# Fitting an antibody to the N-terminal face of an integrase

The surface this antibody covers begins at the target's N-terminal tail, runs along the first helix and spreads onto neighbouring loops and helices, mixing hydrophobic side chains with polar and charged ones. The target is a site-specific integrase from Oceanospirillaceae, possibly just one domain of it.

Target sequence: MSSPFIQALRDHMRARHYSKRTEKTYIYWTIFYIRFNNLSHPNDLSSRDIVRFLEYLVVERNVTASTQKTALNALIYLHRQFLGWDEAQLQLGAFRRASKPKNSPLYCPVMKSKQYFAIYRESTCYAHT

Starting antibody Fv: VH: QVQLVQSGAEVKKPGASVKVSCKASGYNADLRSVSWVRQAPGQGLEWMGVIFGRDSIYYAQKLQGRVTMTTDTSTSTAYMELRSLRSDDTAVYYCARLHLDSMGVWGQGTTVTVSS VL: DIQMTQSPSSLSASVGDRVTITCRASEDIDDDLSWYQQKPGKAPKLLIYAASRLFTGVPSRFSGSGSGTDFTLTISSLQPEDFATYYCQQHYSWWTFGQGTKLEIK

Predicted complex (target, then binder):
Amino acid sequence: MSSPFIQALRDHMRARHYSKRTEKTYIYWTIFYIRFNNLSHPNDLSSRDIVRFLEYLVVERNVTASTQKTALNALIYLHRQFLGWDEAQLQLGAFRRASKPKNSPLYCPVMKSKQYFAIYRESTCYAHT
Amino acid sequence: QVQLVQSGAEVKKPGASVKVSCKASGYNADLRSVSWVRQAPGQGLEWMGVIFGRDSIYYAQKLQGRVTMTTDTSTSTAYMELRSLRSDDTAVYYCARLHLDSMGVWGQGTTVTVSS
Amino acid sequence: DIQMTQSPSSLSASVGDRVTITCRASEDIDDDLSWYQQKPGKAPKLLIYAASRLFTGVPSRFSGSGSGTDFTLTISSLQPEDFATYYCQQHYSWWTFGQGTKLEIK
């Protein structure tokens, strides 16, 4: 990884003994969130931007409840643990929740990006027909 | 708009220490990602170190062991302390708030002169 | 360490000219490059980030291009206030500045 910001986030998780899988997942959602916000620094955004992103995942991407919760947890780590936001700053309020239940495992081809501003994606997922 | 205001010029002897402050003011004035850069007279820019968030701190290898960077979120102020000063530490010292990995807002600079 | 080499070291140009400044990285840095303007006695100002993205408040006559190892900053119509030194900076592996390019206005 080639970004000092992302490397610092990665190192922060490693120092707290997060698994490699969790590290990779949280980096993925962090990069996605940054790109969604036109490459803005999260500290220039507000909790409303976090909500907007989480609702985008449901409305536009039709993600499962598990996926939305994982994205939420990644963004909470980014803001609370890494960037130091307090509870008042991270008041999300009500937001649209995914209602899609867990199904059989999705097939998800892996796609990697080597650039800071590219979305790192595990896969394009689709349900088995 | 965020503005960064740095402490005033300093004259120091070799072996002393200097602590430069950098206060954010204006709308959305926090310093949760701050970098420090110095510029010797007539020279280019030299990166010194960065603090990301509360406690993710990285120093340029040349300065490791001589520099300490901190932030005080209650006052929106960042600090850079350089110890064991030498004459080649004479420079203008800048703080900058990061726009991701680019230095988007800069302080006005603090001249530190180290003379024997 | 990634080294950043700017060309030319200095140049003179007239108001209205199109000016191009180049920056070469010692290794592939993708688009992890920023451009800064510094006027005498002043702090640097961010012009371009991510090789080609214009920072807020920067005049549209400034543009950046390139990826990999070769990057350019272009001023499409030079103005008197553009007299300054310009620095590139990589952030692929921490931060390294180029040595600067001094632009003098005739």
């Amino acid at each position: 990884m080639s970004s000092p910001f992302i490397q610092a986030l990665r190192d922060h998780m490693r120092a707290r003994h997060y698994s490699k899988r969790t590290e990779k997942t949280y980096i993925y959602w962090t990069i996605f969130y940054i790109r969604f916000n036109n490459l803005s620094h999260p500290n220039d955004l507000s909790s409303r931007d976090i909500v907007r992103f989480l609702e985008y995942l449901v409305v536009e991407r039709n993600v499962t409840a598990s996926t939305q919760k994982t994205a939420l947890n990644a963004l909470i780590y980014l803001h609370r643990q890494f960037l130091g936001w307090d509870e008042a700053q991270l008041q999300l309020g009500a937001f649209r929740r995914a209602s899609k239940p867990k199904n059989s495992p999705l097939y998800c081809p892996v796609m990697k990006s080597k650039q800071y501003f590219a979305i790192y994606r595990e896969s394009t997922c689709y349900a088995h027909t | 708009q965020v503005q960064l205001v740095q402490s005033g010029a300093e004259v120091k002897k070799p072996g002393a220490s200097v602590k430069v402050s950098c206060k954010a003011s204006g709308y959305n004035a926090d310093l949760r990602s701050v970098s420090w850069v110095r510029q010797a007279p007539g020279q280019g820019l030299e990166w010194m170190g960065v603090i990301f968030g509360r406690d993710s701190i990285y120093y340029a290898q040349k300065l490791q062991g001589r520099v300490t960077m901190t932030t005080d979120t209650s006052t929106s102020t960042a600090y850079m302390e350089l110890r064991s000063l030498r004459s080649d530490d004479t420079a203008v010292y800048y703080c900058a708030r990061l726009h991701l990995d680019s230095m988007g807002v800069w302080g006005q600079g603090t001249t530190v002169t180290v003379s024997s | 360490d990634i080294q950043m080499t700017q060309s030319p070291s200095s140049l003179s140009a007239s108001v209205g000219d199109r000016v191009t400044i180049t920056c070469r990285a010692s290794e592939d840095i993708d688009d992890d490059l920023s451009w800064y303007q510094q006027k005498p006695g002043k702090a640097p100002k961010l012009l371009i980030y991510a090789a080609s993205r214009l920072f807020t408040g920067v005049p549209s006559r400034f543009s950046g291009s390139g990826s990999g190892t070769d990057f350019t900053l272009t001023i499409s119509s030079l103005q008197p206030e553009d007299f300054a030194t310009y620095y590139c900076q990589q952030h692929y592996s921490w931060w390294t500045f180029g040595q600067g390019t001094k632009l003098e206005i005739k």

Every structure and binding effect here comes from computation, with none measured. Numbering is sequential along each chain. Each candidate is built from the current lead and compared with it, beginning with the starting design.

## Light-chain D30Q/D32L/W94N

Combining D30Q and D32L in CDR-L1 with W94N in CDR-L3 ranks far lower. In the starting design, light-chain D30 grazes target S2, D32 hydrogen-bonds to it, and W94 rests against target P4. The candidate cannot be placed reliably on the target. Losing a large ring beside proline could matter, but the changes cannot be judged separately, and all are dropped.

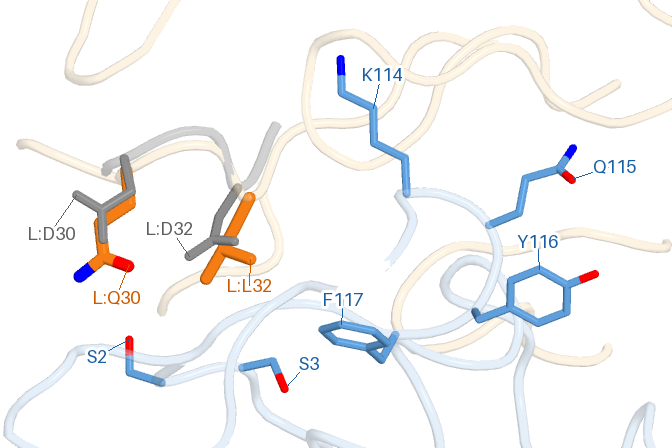
Light-chain D30Q and D32L near target S2, S3 and K114 to F117, with old side chains gray, new ones orange and target residues blue. Each close-up shows one of several predicted models, with close polar atoms joined by dashes; the description keeps to bonds found in a majority of the models.

## Heavy-chain R54V

R54V, in CDR-H2, leaves the ranking about level. The arginine only brushes target Q81, F82 and G84, and valine makes no consistent contact, so little seems to be at stake in this pose. The lead keeps arginine.

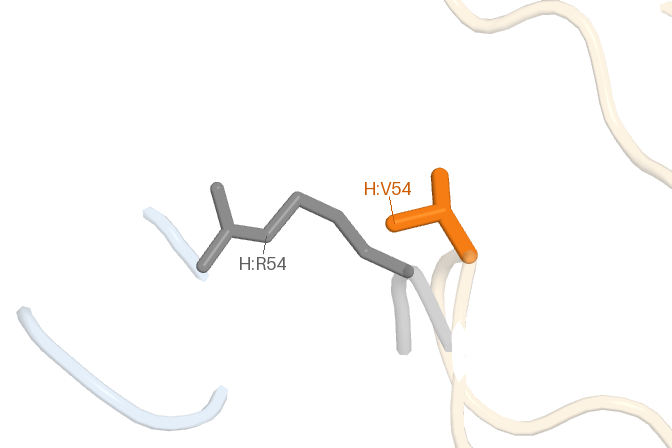
Heavy-chain R54V, with the old binder laid onto the new pose and no target residue close enough to draw.

## Heavy-chain S33R

With S33R in CDR-H1, the modelled interaction gets much stronger. Serine hardly reaches target H41 and N43, whereas arginine lies against H41 and forms a salt bridge with target D44. Its length and positive charge appear well matched to this acidic spot.

Other contacts follow: heavy-chain N28 hydrogen-bonds to D44, heavy-chain D30 meets N43, and heavy-chain R54 makes a backbone-to-backbone hydrogen bond with target F82. This candidate becomes the current lead.

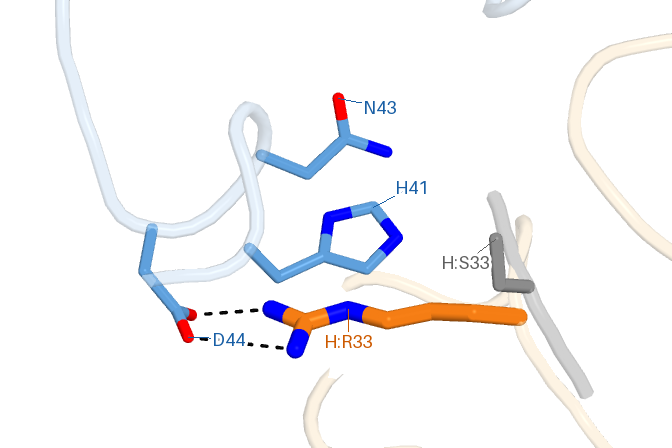
Heavy-chain S33R with target H41, N43 and D44.

## Heavy-chain R33T

Putting threonine at the same position is expected to hurt badly. It hydrogen-bonds to target N43 but gives up the H41 packing and D44 salt bridge, and heavy-chain N28 also lets go of D44. New contacts from heavy-chain R32 to target W85 and Q89 apparently cannot compensate. Arginine stays.

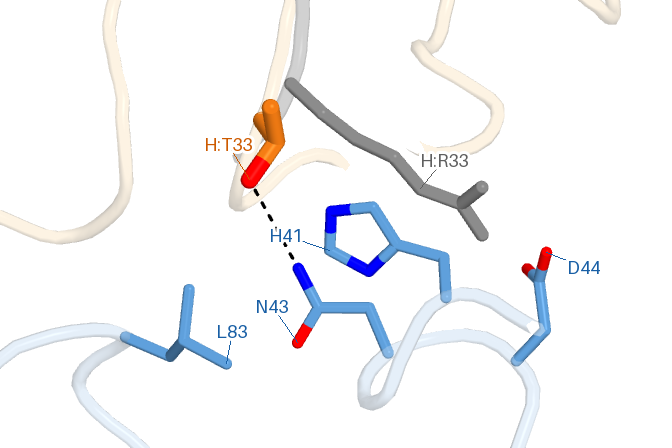
Heavy-chain R33T with target H41, N43, D44 and L83.

## Heavy-chain F52S

F52S, in CDR-H2, is predicted to destabilize the complex severely. Phenylalanine covers a hydrophobic patch of target P4, F5, A8 and F82, and with serine no dependable binding pose emerges. A small polar side chain probably leaves that patch unfilled. The change is discarded.

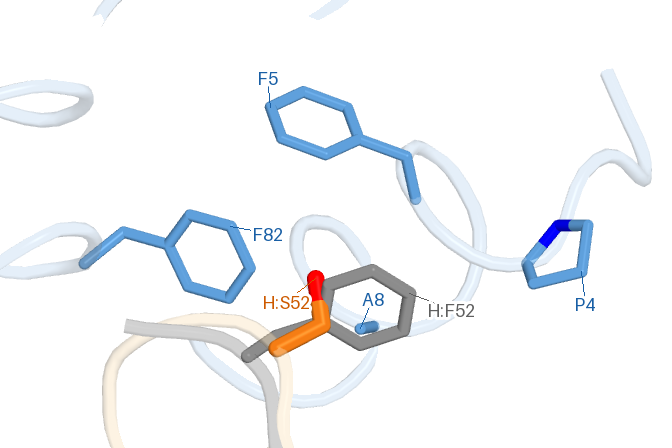
Heavy-chain F52S, laid onto the earlier design's pose, with target P4, F5, A8 and F82.

## Heavy-chain Y58L

The CDR-H2 change Y58L ranks much lower. Tyrosine leans on target A8 and hydrogen-bonds to target D11, while leucine holds no lasting contact. Heavy-chain R54 also loses a hydrogen bond to the target Q81 backbone. Leucine likely lacks the reach and polarity to engage D11, and the lead retains tyrosine.

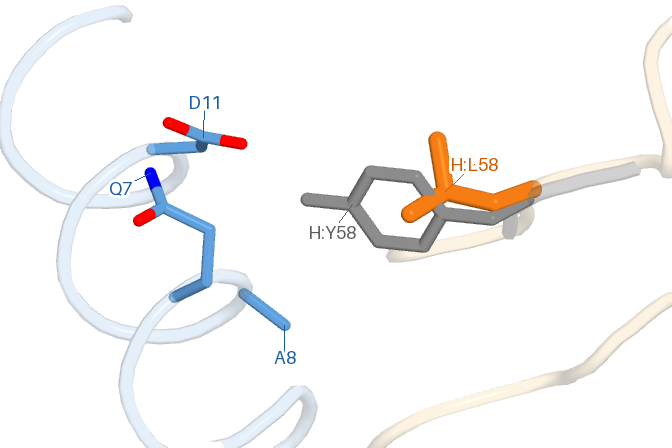
Heavy-chain Y58L with target Q7, A8 and D11.

## Heavy-chain R33F with light-chain D32Y/Y92S

Together, heavy-chain R33F and light-chain D32Y/Y92S are expected to reduce affinity sharply. Phenylalanine nestles among target F5, H41, F82 and L83 but cannot form the D44 salt bridge. Light-chain position 32, disengaged in the lead, now reaches target Y116, while Y92S in CDR-L3 loosens the contact with target S2. Heavy-chain D30 and R54 lose contacts too.

The missing salt bridge echoes R33T, though the light-chain changes may share the blame. None is kept.

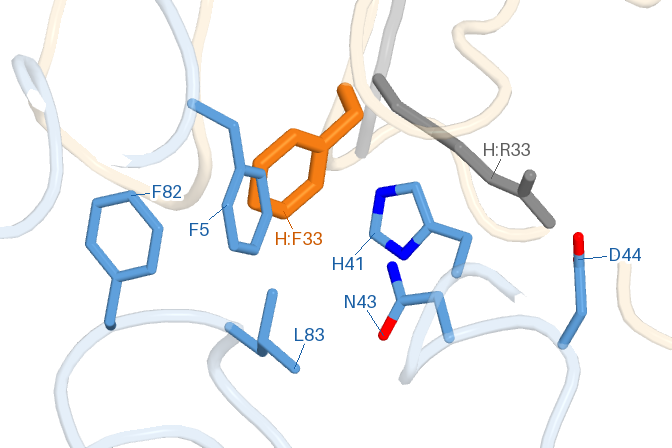
Heavy-chain R33F with target F5, H41, N43, D44, F82 and L83.

## Heavy-chain R54V on the S33R background

This time, R54V is expected to help. In the current lead, heavy-chain R54 touches target G84 and hydrogen-bonds to the Q81 backbone, but it also sits near the positive charges of target R16 and R80. Valine sheds those interactions and preserves the backbone hydrogen bond to F82.

Relief of charge repulsion is the likely benefit, which would explain why the same change did little when arginine was only loosely engaged. V54 joins the lead.

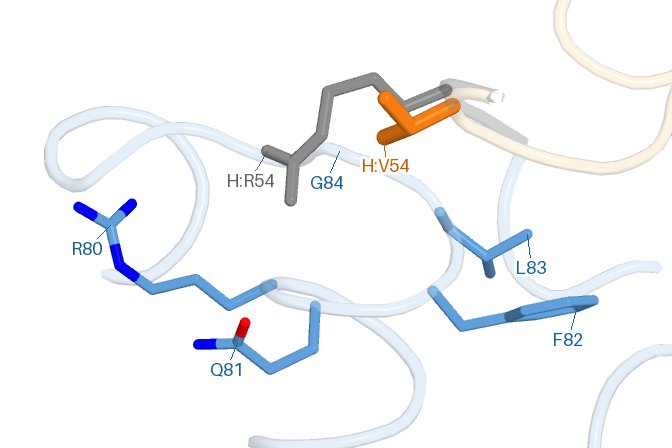
Heavy-chain R54V with target R80, Q81, F82, L83 and G84.

## Heavy-chain F52M with light-chain D32L/H91Y

The candidate carrying heavy-chain F52M and light-chain D32L/H91Y ranks higher. Methionine still covers target P4, F5 and A8, though not F82, suggesting that a sizeable hydrophobic side chain can serve without a ring. Light-chain L32 skims target S3, where aspartate skimmed M1 and S2. In CDR-L3, tyrosine takes over histidine's contact with P4.

Heavy-chain L100 also gains target F5, and light-chain W94 gains target Q7. The fit may be snugger overall, but no single change can claim the credit. All three carry forward.

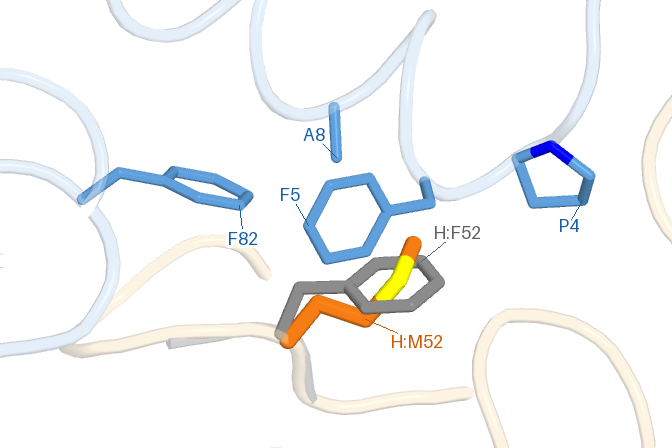
Heavy-chain F52M with target P4, F5, A8 and F82.

## Light-chain L32E

L32E makes little difference to predicted affinity. Glutamate sits more firmly against target S3 and hydrogen-bonds to the S2 backbone, while heavy-chain L100 loses target S40. A new hydrogen bond at an exposed edge may simply replace one to water. Leucine remains.

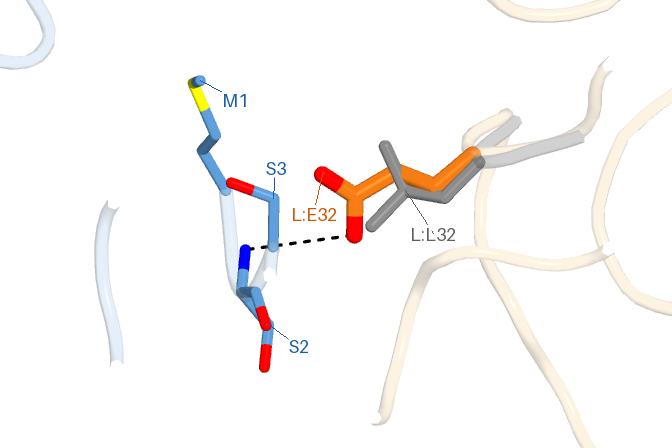
Light-chain L32E with target M1, S2 and S3.

## Heavy-chain Y58H

The modelled interaction is about as strong with Y58H. Histidine lacks tyrosine's A8 contact and D11 hydrogen bond, yet still rests against target D11. Given the leucine result, a polar ring that reaches D11 may matter more than that particular bond. The lead is unchanged.

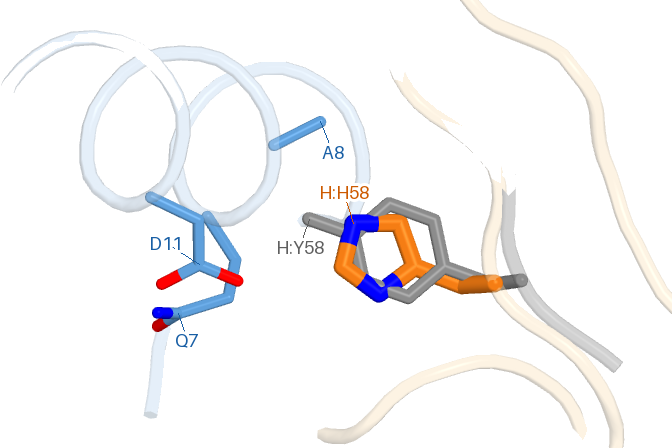
Heavy-chain Y58H with target Q7, A8 and D11.

## Heavy-chain R97G

R97G, in CDR-H3, is predicted to destabilize the complex greatly. The arginine makes only a glancing contact with target D44, and glycine makes none that persists. Beyond it, heavy-chain N28, D30 and L100 lose contacts with target D44, N43 and S40, respectively, although the heavy-chain V54 backbone gains a hydrogen bond to target H12. Arginine may support the loops or supply useful charge near D44, and it stays.

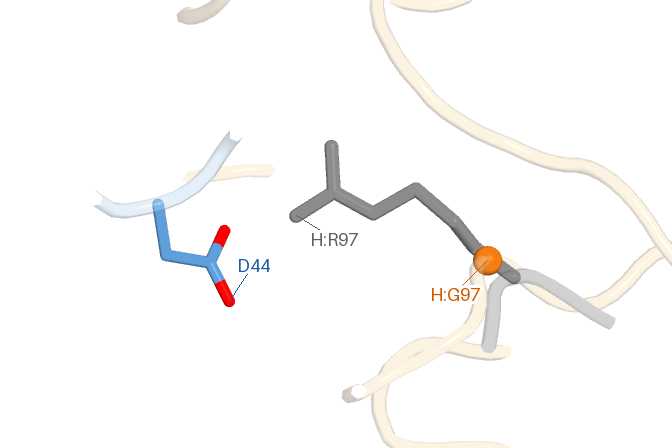
Heavy-chain R97G with target D44.

## Heavy-chain D30T

Changing CDR-H1 D30 to threonine makes the modelled interaction far weaker. Aspartate lies against target N43 and hydrogen-bonds to it, whereas threonine is disengaged. Heavy-chain R33 gains a hydrogen bond to target H41, but both it and heavy-chain N28 lose their bonds to D44. These polar contacts seem to depend on one another, so D30 is retained.

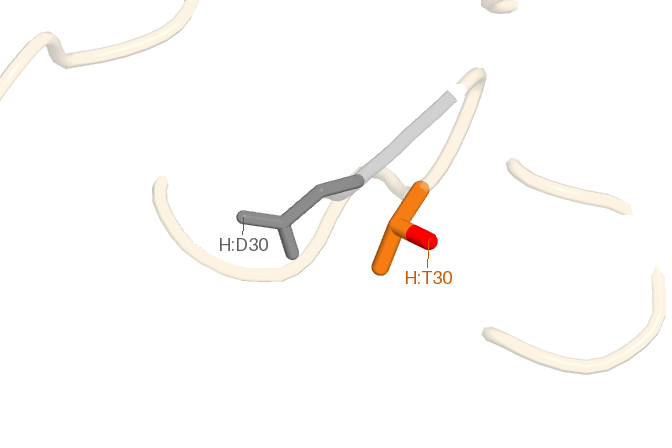
Heavy-chain D30T, with the old binder laid onto the new pose and no target residue close enough to draw.

## Light-chain S93E

S93E, in CDR-L3, is expected neither to help nor to hurt appreciably. Glutamate makes fuller contact with target M1 than serine does, but a probably mobile chain end may offer little reward. The lead keeps serine.

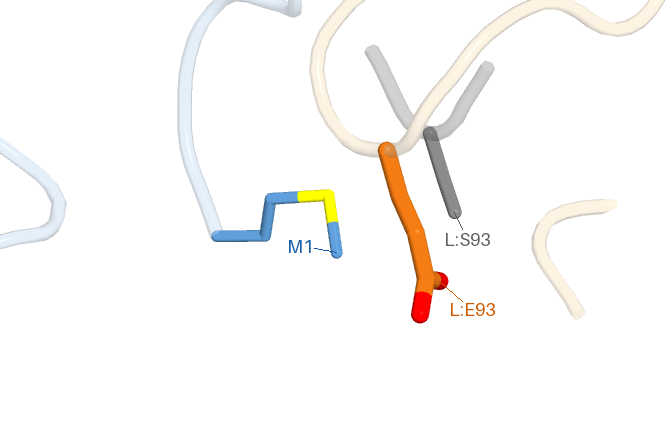
Light-chain S93E with target M1.

## Heavy-chain R97P with light-chain L32I/Y92W

Heavy-chain R97P plus light-chain L32I/Y92W ranks far below the lead. Beforehand, R97 and L32 lightly touch target D44 and S3, respectively, and Y92 lies against target M1. Afterwards, the antibody's placement is too uncertain to read contacts. Proline could distort CDR-H3, and glycine also fared poorly there, but its effect is not isolated. The set is dropped.

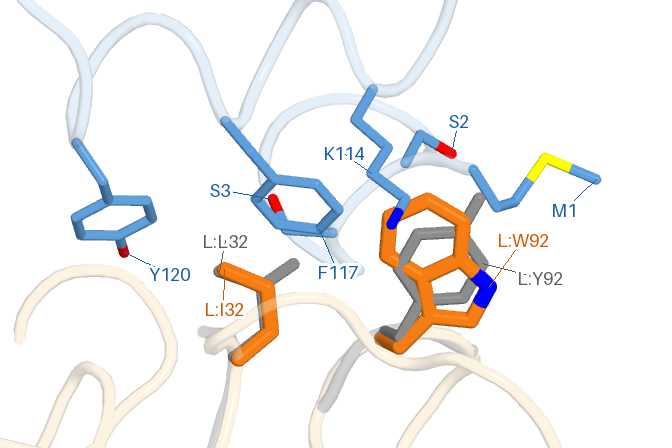
Light-chain L32I and Y92W near target M1, S2, S3, K114, F117 and Y120.

## What this target wants from a binder

The best design carries heavy-chain S33R/F52M/R54V and light-chain D32L/H91Y. It ranks far higher than the start, with a confidently predicted interface.

Final antibody Fv: VH: QVQLVQSGAEVKKPGASVKVSCKASGYNADLRRVSWVRQAPGQGLEWMGVIMGVDSIYYAQKLQGRVTMTTDTSTSTAYMELRSLRSDDTAVYYCARLHLDSMGVWGQGTTVTVSS VL: DIQMTQSPSSLSASVGDRVTITCRASEDIDDLLSWYQQKPGKAPKLLIYAASRLFTGVPSRFSGSGSGTDFTLTISSLQPEDFATYYCQQYYSWWTFGQGTKLEIK

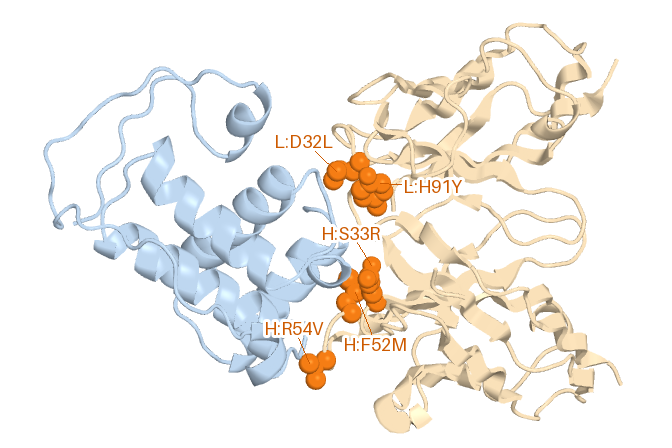
The final complex, with the target pale blue, the binder pale orange and side chains that differ from the start as orange spheres.

The predictions favor a polar network around target H41, N43 and D44, with arginine at heavy-chain 33 and aspartate at 30, joined by N28 and apparently supported by R97.

They also favor hydrophobic cover for target P4, F5 and A8. Heavy-chain 52 suits methionine or phenylalanine, with heavy-chain L100 against F5 and light-chain Y91, W94 and W95 around P4. Near target D11, heavy-chain 58 suits tyrosine or histidine. Heavy-chain D55 pairs with target R16, and D101 hydrogen-bonds to target S3 and the F5 backbone, though neither was varied.

The models argue against a positive charge at heavy-chain 54 when it lies near target R16 and R80, a small polar residue at 52, leucine at 58, and giving up R33, D30 or R97. Extra contacts from light-chain 32 or 93 to the target's N-terminal tail bring little predicted gain.